# Reading the interface of a minibinder against a DUF7674 protein

The target is a DUF7674 domain-containing protein from Cyanobacteriota. Its binding site is mostly helical and mixes acidic side chains with aromatic and aliphatic patches.

Target sequence: MKTITLDNLAIGLVEAVPELRSAYEAELEWWGDEQPGVHIIFGDIFNPYLISLLESDNQPERLKPVFNFLEELANHEDVQVQEVVAVTVCERLGDRAEWLAKARQYMGKTTLSFSQEMEAFWSRDAKPPQNGKMDKPTLSTSAT

Starting minibinder, 64 residues: PVFEERHKSMIKDIENILRYGHEEKGMTLDQAAEKLIKHFKEKGHTQFAIDMAEYVLEELKKQK

The binder's first helix lies against target His39, Glu83 and Val87. Its second helix meets target Trp30, Trp31 and Asp44, while the following loop and third helix reach target Glu91, Arg92 and Trp122. All structures and binding effects described here are computed, and none is measured. Each round makes replacements in the running best, which at first is the starting design.

## Round 1: I17A+F48L

Binder Ile17, in the first helix, rests on target Trp31, Pro36 and Ile40, and binder Phe48, in the third, on target Glu91 and Trp122. What happens when both shrink?

Predicted binding is stronger, and the pair is carried forward. The binder shifts, and Ala17 only grazes the target. Leu48 keeps the old packing partners and adds a backbone hydrogen bond to target Glu91, while binder Glu4 and His7 reach target Phe121. Less bulk may let the binder settle differently, though neither replacement can be credited alone.

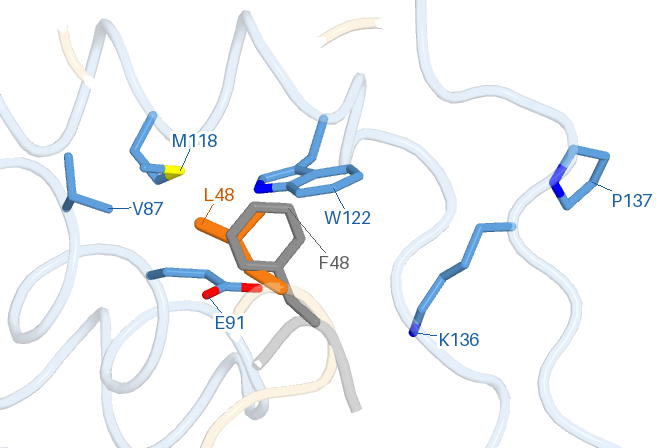
F48L near target Glu91 and Trp122, with the old side chain gray, the new one orange and target residues blue. Throughout, dashed lines are the polar contacts of just the one model drawn; the text counts only contacts that most of the models share.

## Round 2: T46I

Loop residue Thr46 of the binder now hydrogen-bonds to target Glu91 and lies against it and Arg92. How does isoleucine, also branched but nonpolar, compare?

It is predicted to destabilize the complex greatly and is dropped. Ile46 touches only target Arg92, and binder Leu48 loses its backbone bond to Glu91. A larger, greasy group probably sits poorly among these charges.

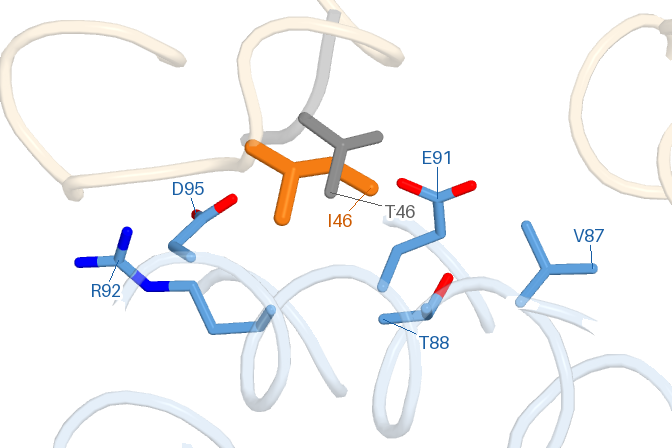
T46I beside target Glu91, Arg92 and Asp95.

## Round 3: D13K+K43A

In the binder's first helix, Asp13 hydrogen-bonds to the backbone of target Val38 and His39; in its second, Lys43 leans on target Asp44. What follows from reversing one charge and removing the other?

Predicted binding is far weaker, with no reliable placement of the binder, and neither replacement stays. Aspartate suits the exposed backbone amides at the start of a target helix, and lysine probably does not, but the loss of binder Lys43 may also contribute.

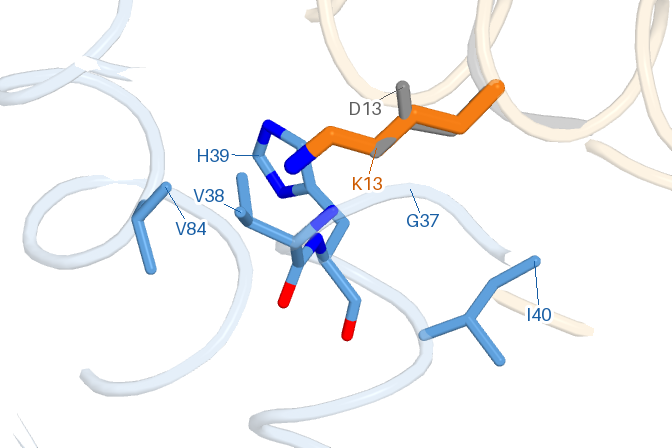
D13K, laid onto the earlier design's pose, near target Gly37, Val38 and His39.

## Round 4: H39Y

The binder's own His39, in the second helix, sits against target Trp30 and Trp31 and hydrogen-bonds to Asp44. Can tyrosine, another polar ring, take its place?

The replacement is expected to reduce affinity sharply and is set aside. No trustworthy pose emerges, so we can only suppose that tyrosine holds its polar group too far out for target Asp44.

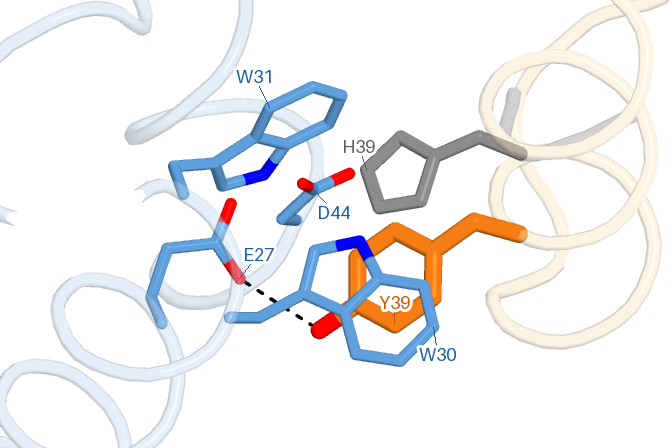
H39Y with target Trp30, Trp31 and Asp44.

## Round 5: H39M

What if flexible methionine replaces binder His39 against the same tryptophans and aspartate?

Predicted binding is again much weaker, so histidine stays. The arrangement of the complex is uncertain, but methionine offers no hydrogen-bond donor to target Asp44, which may be part of the cost.

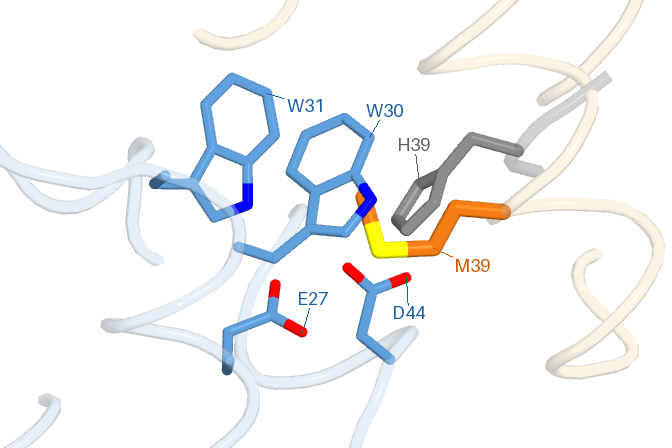
H39M with target Trp30, Trp31 and Asp44.

## Round 6: G44Q

Binder Gly44, in the loop, makes a backbone hydrogen bond to target Arg92. Does adding a side chain matter?

Predicted binding hardly changes, and the running best keeps glycine. Gln44 preserves the bond, which needs no particular side chain. Binder Thr46 and Leu48 lose their hydrogen bonds to target Glu91, suggesting that those losses alone do not explain round 2.

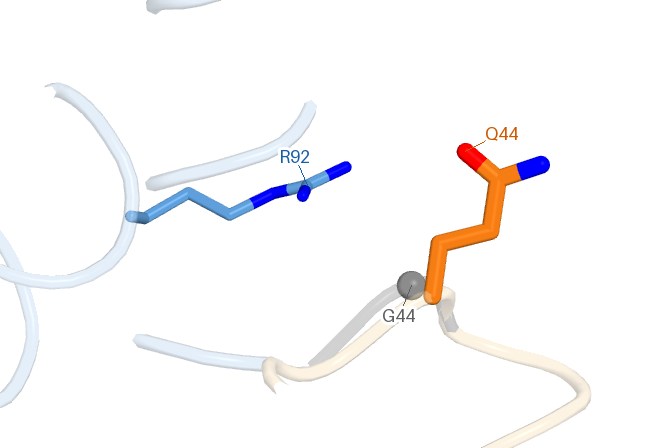
G44Q next to target Arg92.

## Round 7: D13Y

Besides bonding to the target backbone, binder Asp13 nestles against target Gly37 and His39. How does a broad aromatic ring fare there?

Tyrosine is predicted to diminish binding severely and is not kept. There is no dependable pose to inspect, but the ring is plausibly too bulky and cannot meet backbone amides as a carboxylate does.

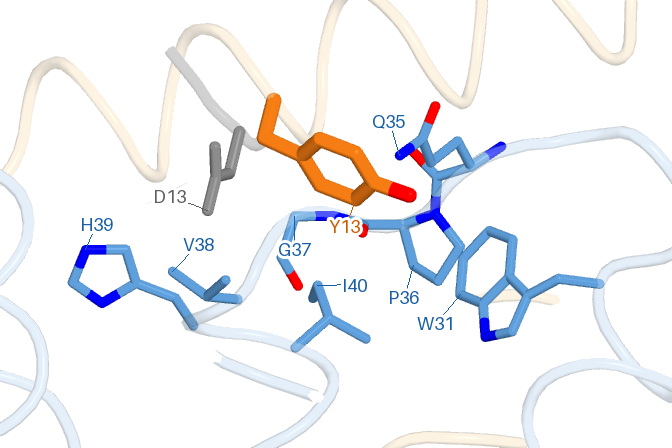
D13Y among target Trp31, Gly37, Val38 and His39.

## Round 8: D13H

Histidine is smaller than tyrosine and can accept a hydrogen bond. Can it stand in for binder Asp13 at the backbone of target Val38 and His39?

It too is predicted to destabilize the complex heavily, and aspartate remains. The binder's position is unresolved; a rigid, largely neutral ring presumably matches neither the shape nor the charge that this spot prefers.

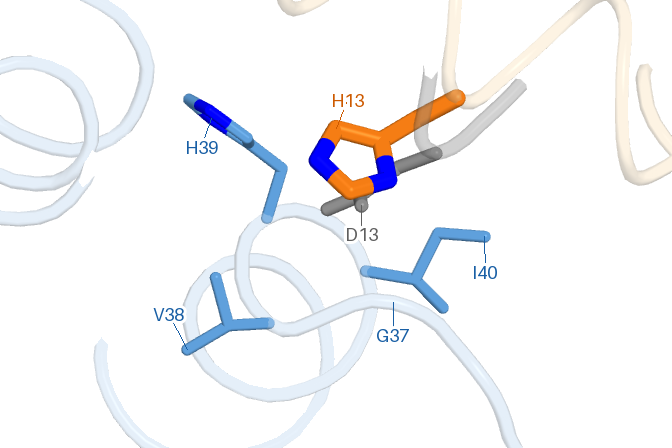
D13H near target Gly37, Val38, His39 and Ile40.

## Round 9: S9Y

Ser9, in the binder's first helix, hydrogen-bonds to target His39 and Glu83 and touches Gln80. What does the much larger tyrosine do?

Expected affinity is about level, so serine is retained. Tyr9 gives up the hydrogen bonds and lies along target Val79, Gln80 and Glu83, while binder Arg6 gains a salt bridge to that glutamate. Gains and losses appear to cancel.

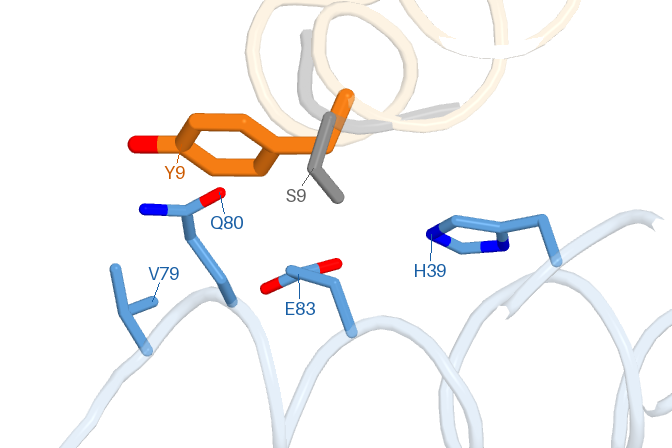
S9Y with target His39, Val79, Gln80 and Glu83.

## Round 10: H45I

From the binder's loop, His45 contacts target Ile40 and Gly43 and hydrogen-bonds to the side chain and backbone of Asp44. Would isoleucine suit this partly nonpolar spot?

The change is expected to reduce affinity greatly and is discarded. Ile45 merely brushes target Gly43. Histidine likely anchors the loop through a combination of packing and polar bonds that isoleucine cannot supply.

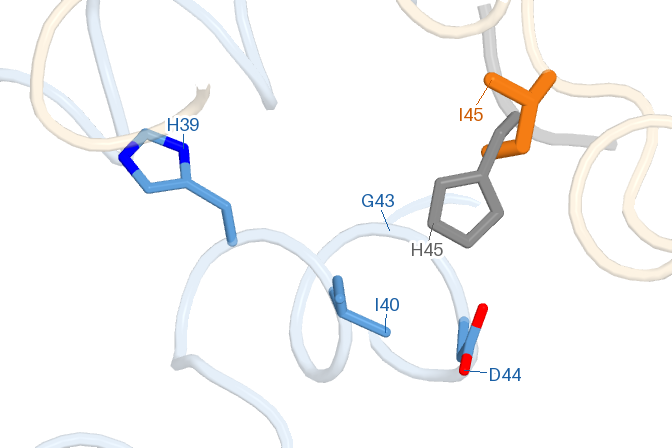
H45I beside target Ile40, Gly43 and Asp44.

## Round 11: E4S

Binder Glu4, just before the first helix, touches target Phe121. What comes of trimming it to serine?

This is predicted to boost binding, and E4S joins the running best. Ser4 still touches target Phe121, binder Arg6 trades packing with target Ala86 and Val87 for Glu117, and binder Thr46 loses its hydrogen bond to target Glu91. Removing a negative charge near an acidic surface may help, although the contacts give no clear explanation.

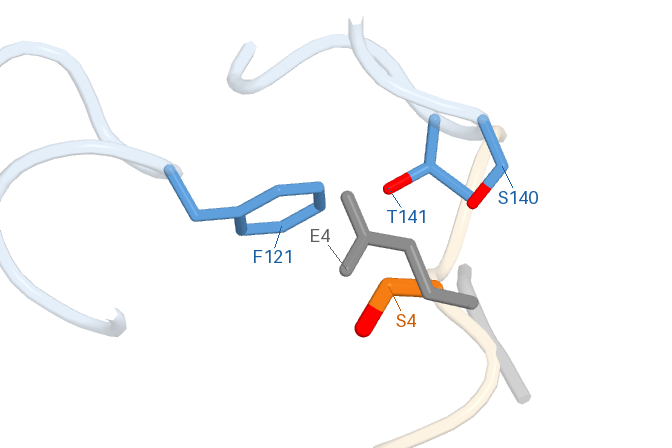
E4S near target Phe121, Ser140 and Thr141.

## Round 12: D13Q

Binder Asp13 still holds the backbone of target Val38 and His39. Can glutamine's amide do that job?

Predicted binding is weaker, and the replacement is left behind. Gln13 makes the same contacts, but the binder shifts and its Met10 loses a backbone hydrogen bond to target His39. Aspartate's shorter reach, its charge, or both seem to matter.

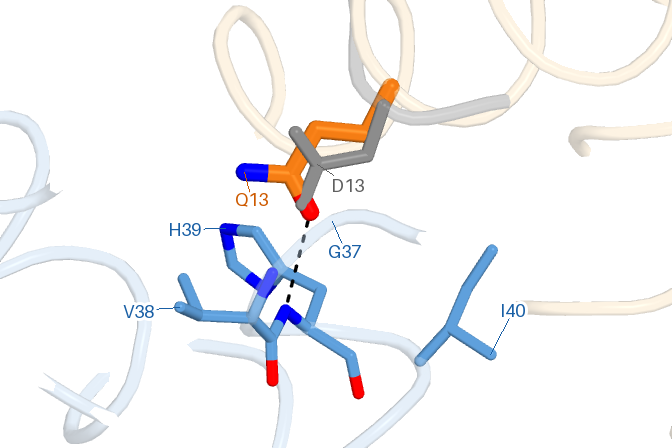
D13Q against target Gly37, Val38 and His39.

## Round 13: E5W

Glu5, in the binder's first helix, only skims target Glu83. What does tryptophan's large surface bring?

Predicted binding stays much the same, and glutamate is kept. Trp5 scarcely reaches target Val79 and Glu83, so the position is probably too peripheral to count.

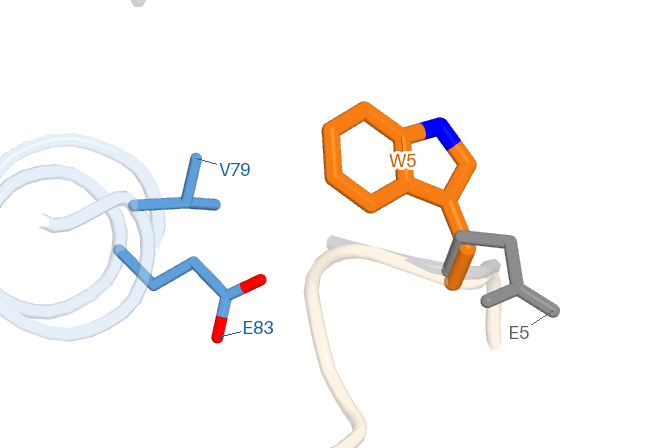
E5W near target Val79 and Glu83.

## Round 14: K8G

Binder Lys8 also has just a glancing contact with target Glu83. What if glycine, which tends to loosen helices, takes this first-helix position?

No appreciable change in affinity is expected, and the running best stands. Gly8 remains at the fringe of target Glu83, suggesting that the lysine contributes little to the interface.

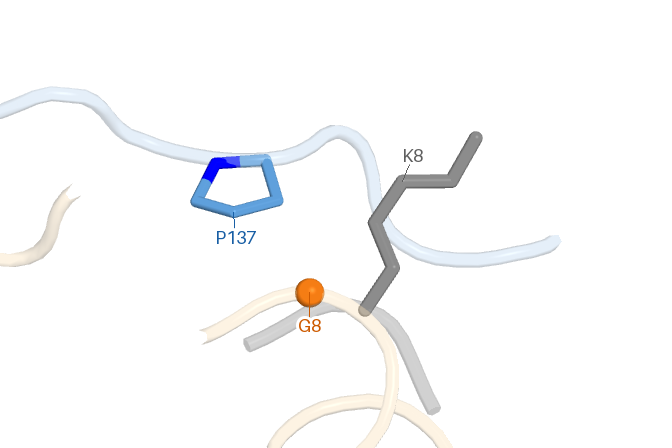
K8G with target Pro137.

## Round 15: L48S

Binder Leu48 lies against target Glu91 and Trp122. How does small, polar serine compare?

Serine is predicted to stabilize the complex and is carried forward. Ser48 hydrogen-bonds to target Glu91 while still touching Trp122, and binder Thr46 gains packing against that glutamate. A hydroxyl is likely a better neighbor for the carboxylate than a bulky hydrocarbon.

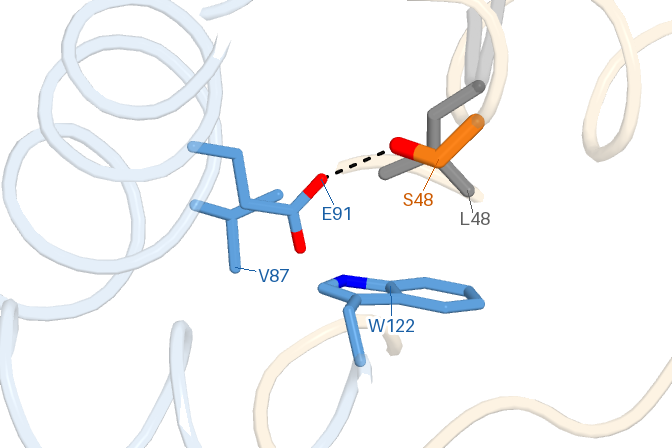
L48S with target Val87, Glu91 and Trp122.

## Round 16: H39I

Binder His39 continues to span target Trp30, Trp31 and Asp44. What happens with compact, hydrophobic isoleucine?

It is predicted to diminish binding, so histidine is retained. Ile39 keeps the target tryptophans but loses Asp44, which points to a role for the polar contact. The contacts do not explain why methionine, tried in an earlier background, costs more.

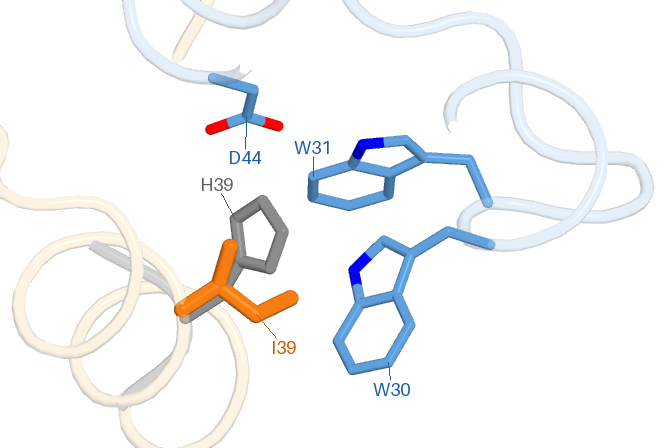
H39I facing target Trp30, Trp31 and Asp44.

## Round 17: M10L+H39R

Met10, in the binder's first helix, meets target His39 through packing and a backbone hydrogen bond. What if it becomes leucine while arginine replaces binder His39 beside the target's tryptophans and Asp44?

Predicted binding is essentially unchanged, and the pair is not adopted. Leu10 keeps methionine's contacts and adds target Val87. Arg39 leaves target Trp31, stays on Trp30 and forms salt bridges with Glu27 and Asp44. Arginine may preserve histidine's polar role, though one replacement could be masking the other's cost.

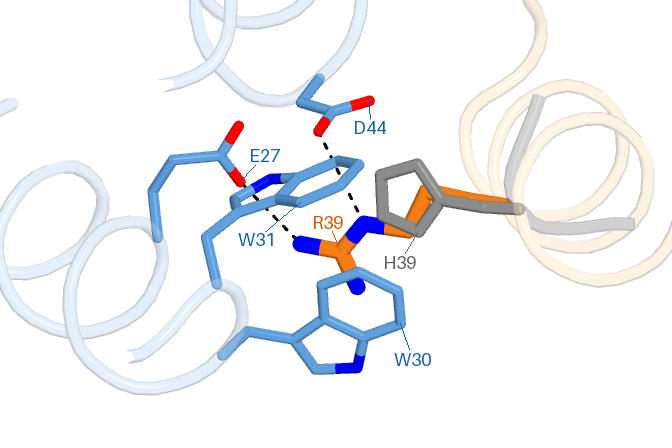
H39R among target Glu27, Trp30, Trp31 and Asp44.

## Round 18: L36E+K43Y

In the binder's second helix, Leu36 lightly brushes target Trp31 and Ile40, and Lys43 rests on target Asp44. What do a glutamate and a tyrosine do here?

Together they are expected to reduce affinity, and neither is kept. Tyr43 still meets target Asp44, and binder Ala17 and Tyr20 gain contacts with target Trp31 and Trp30, respectively. However, binder His39 loses those tryptophans and binder His45 loses target Ile40. A more negative helix may sit poorly by this acidic patch, but the two effects cannot be separated.

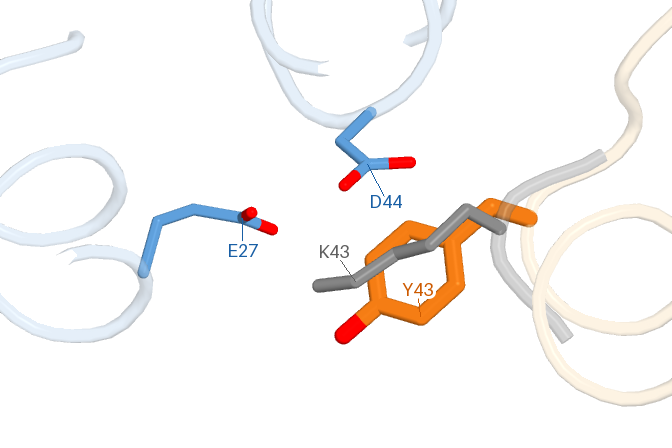
K43Y near target Glu27 and Asp44.

## The design with E4S+I17A+F48S

The overall best comes from round 15, with position 48 having passed through leucine to serine. Its modelled interface is confident, and its predicted binding is far stronger than that of the starting design.

Final sequence: PVFSERHKSMIKDIENALRYGHEEKGMTLDQAAEKLIKHFKEKGHTQSAIDMAEYVLEELKKQK

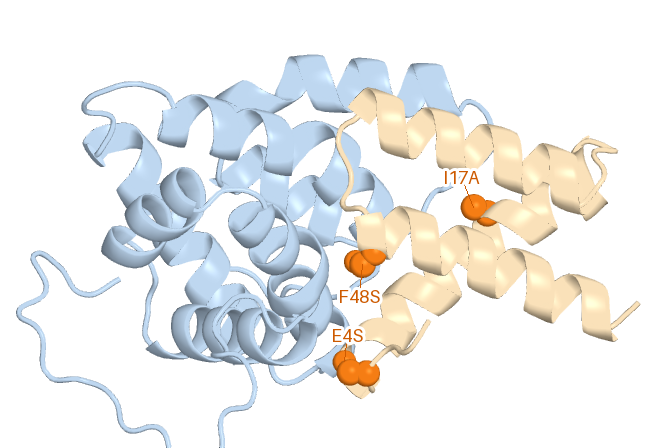
The whole final complex, with the target pale blue, the binder pale orange and side chains that differ from the start as orange spheres.

## What this target wants from a binder

The predictions favor closely fitted polar anchors. Binder position 13 wants a short, acidic aspartate against the backbone of target Val38 and His39. Positions 39 and 45 favor histidines that combine packing with hydrogen bonds to target Asp44, although arginine at 39 is tolerated alongside M10L. Position 46 prefers threonine to isoleucine beside target Glu91 and Arg92.

Around these anchors, the predictions favor small side chains: serine at 48 between target Glu91 and Trp122, and serine at 4 beside target Phe121. Alanine at 17 is supported only as part of a pair. Binder positions 5, 8, 9 and 44 each tolerate the one replacement tried.

The changes to avoid are those predicted to weaken binding: rings or longer side chains at 13, tyrosine or nonpolar residues at 39, isoleucine at 45 or 46, and L36E+K43Y together. Despite the site's many aromatic residues, no added hydrophobic bulk tried here is predicted to boost binding.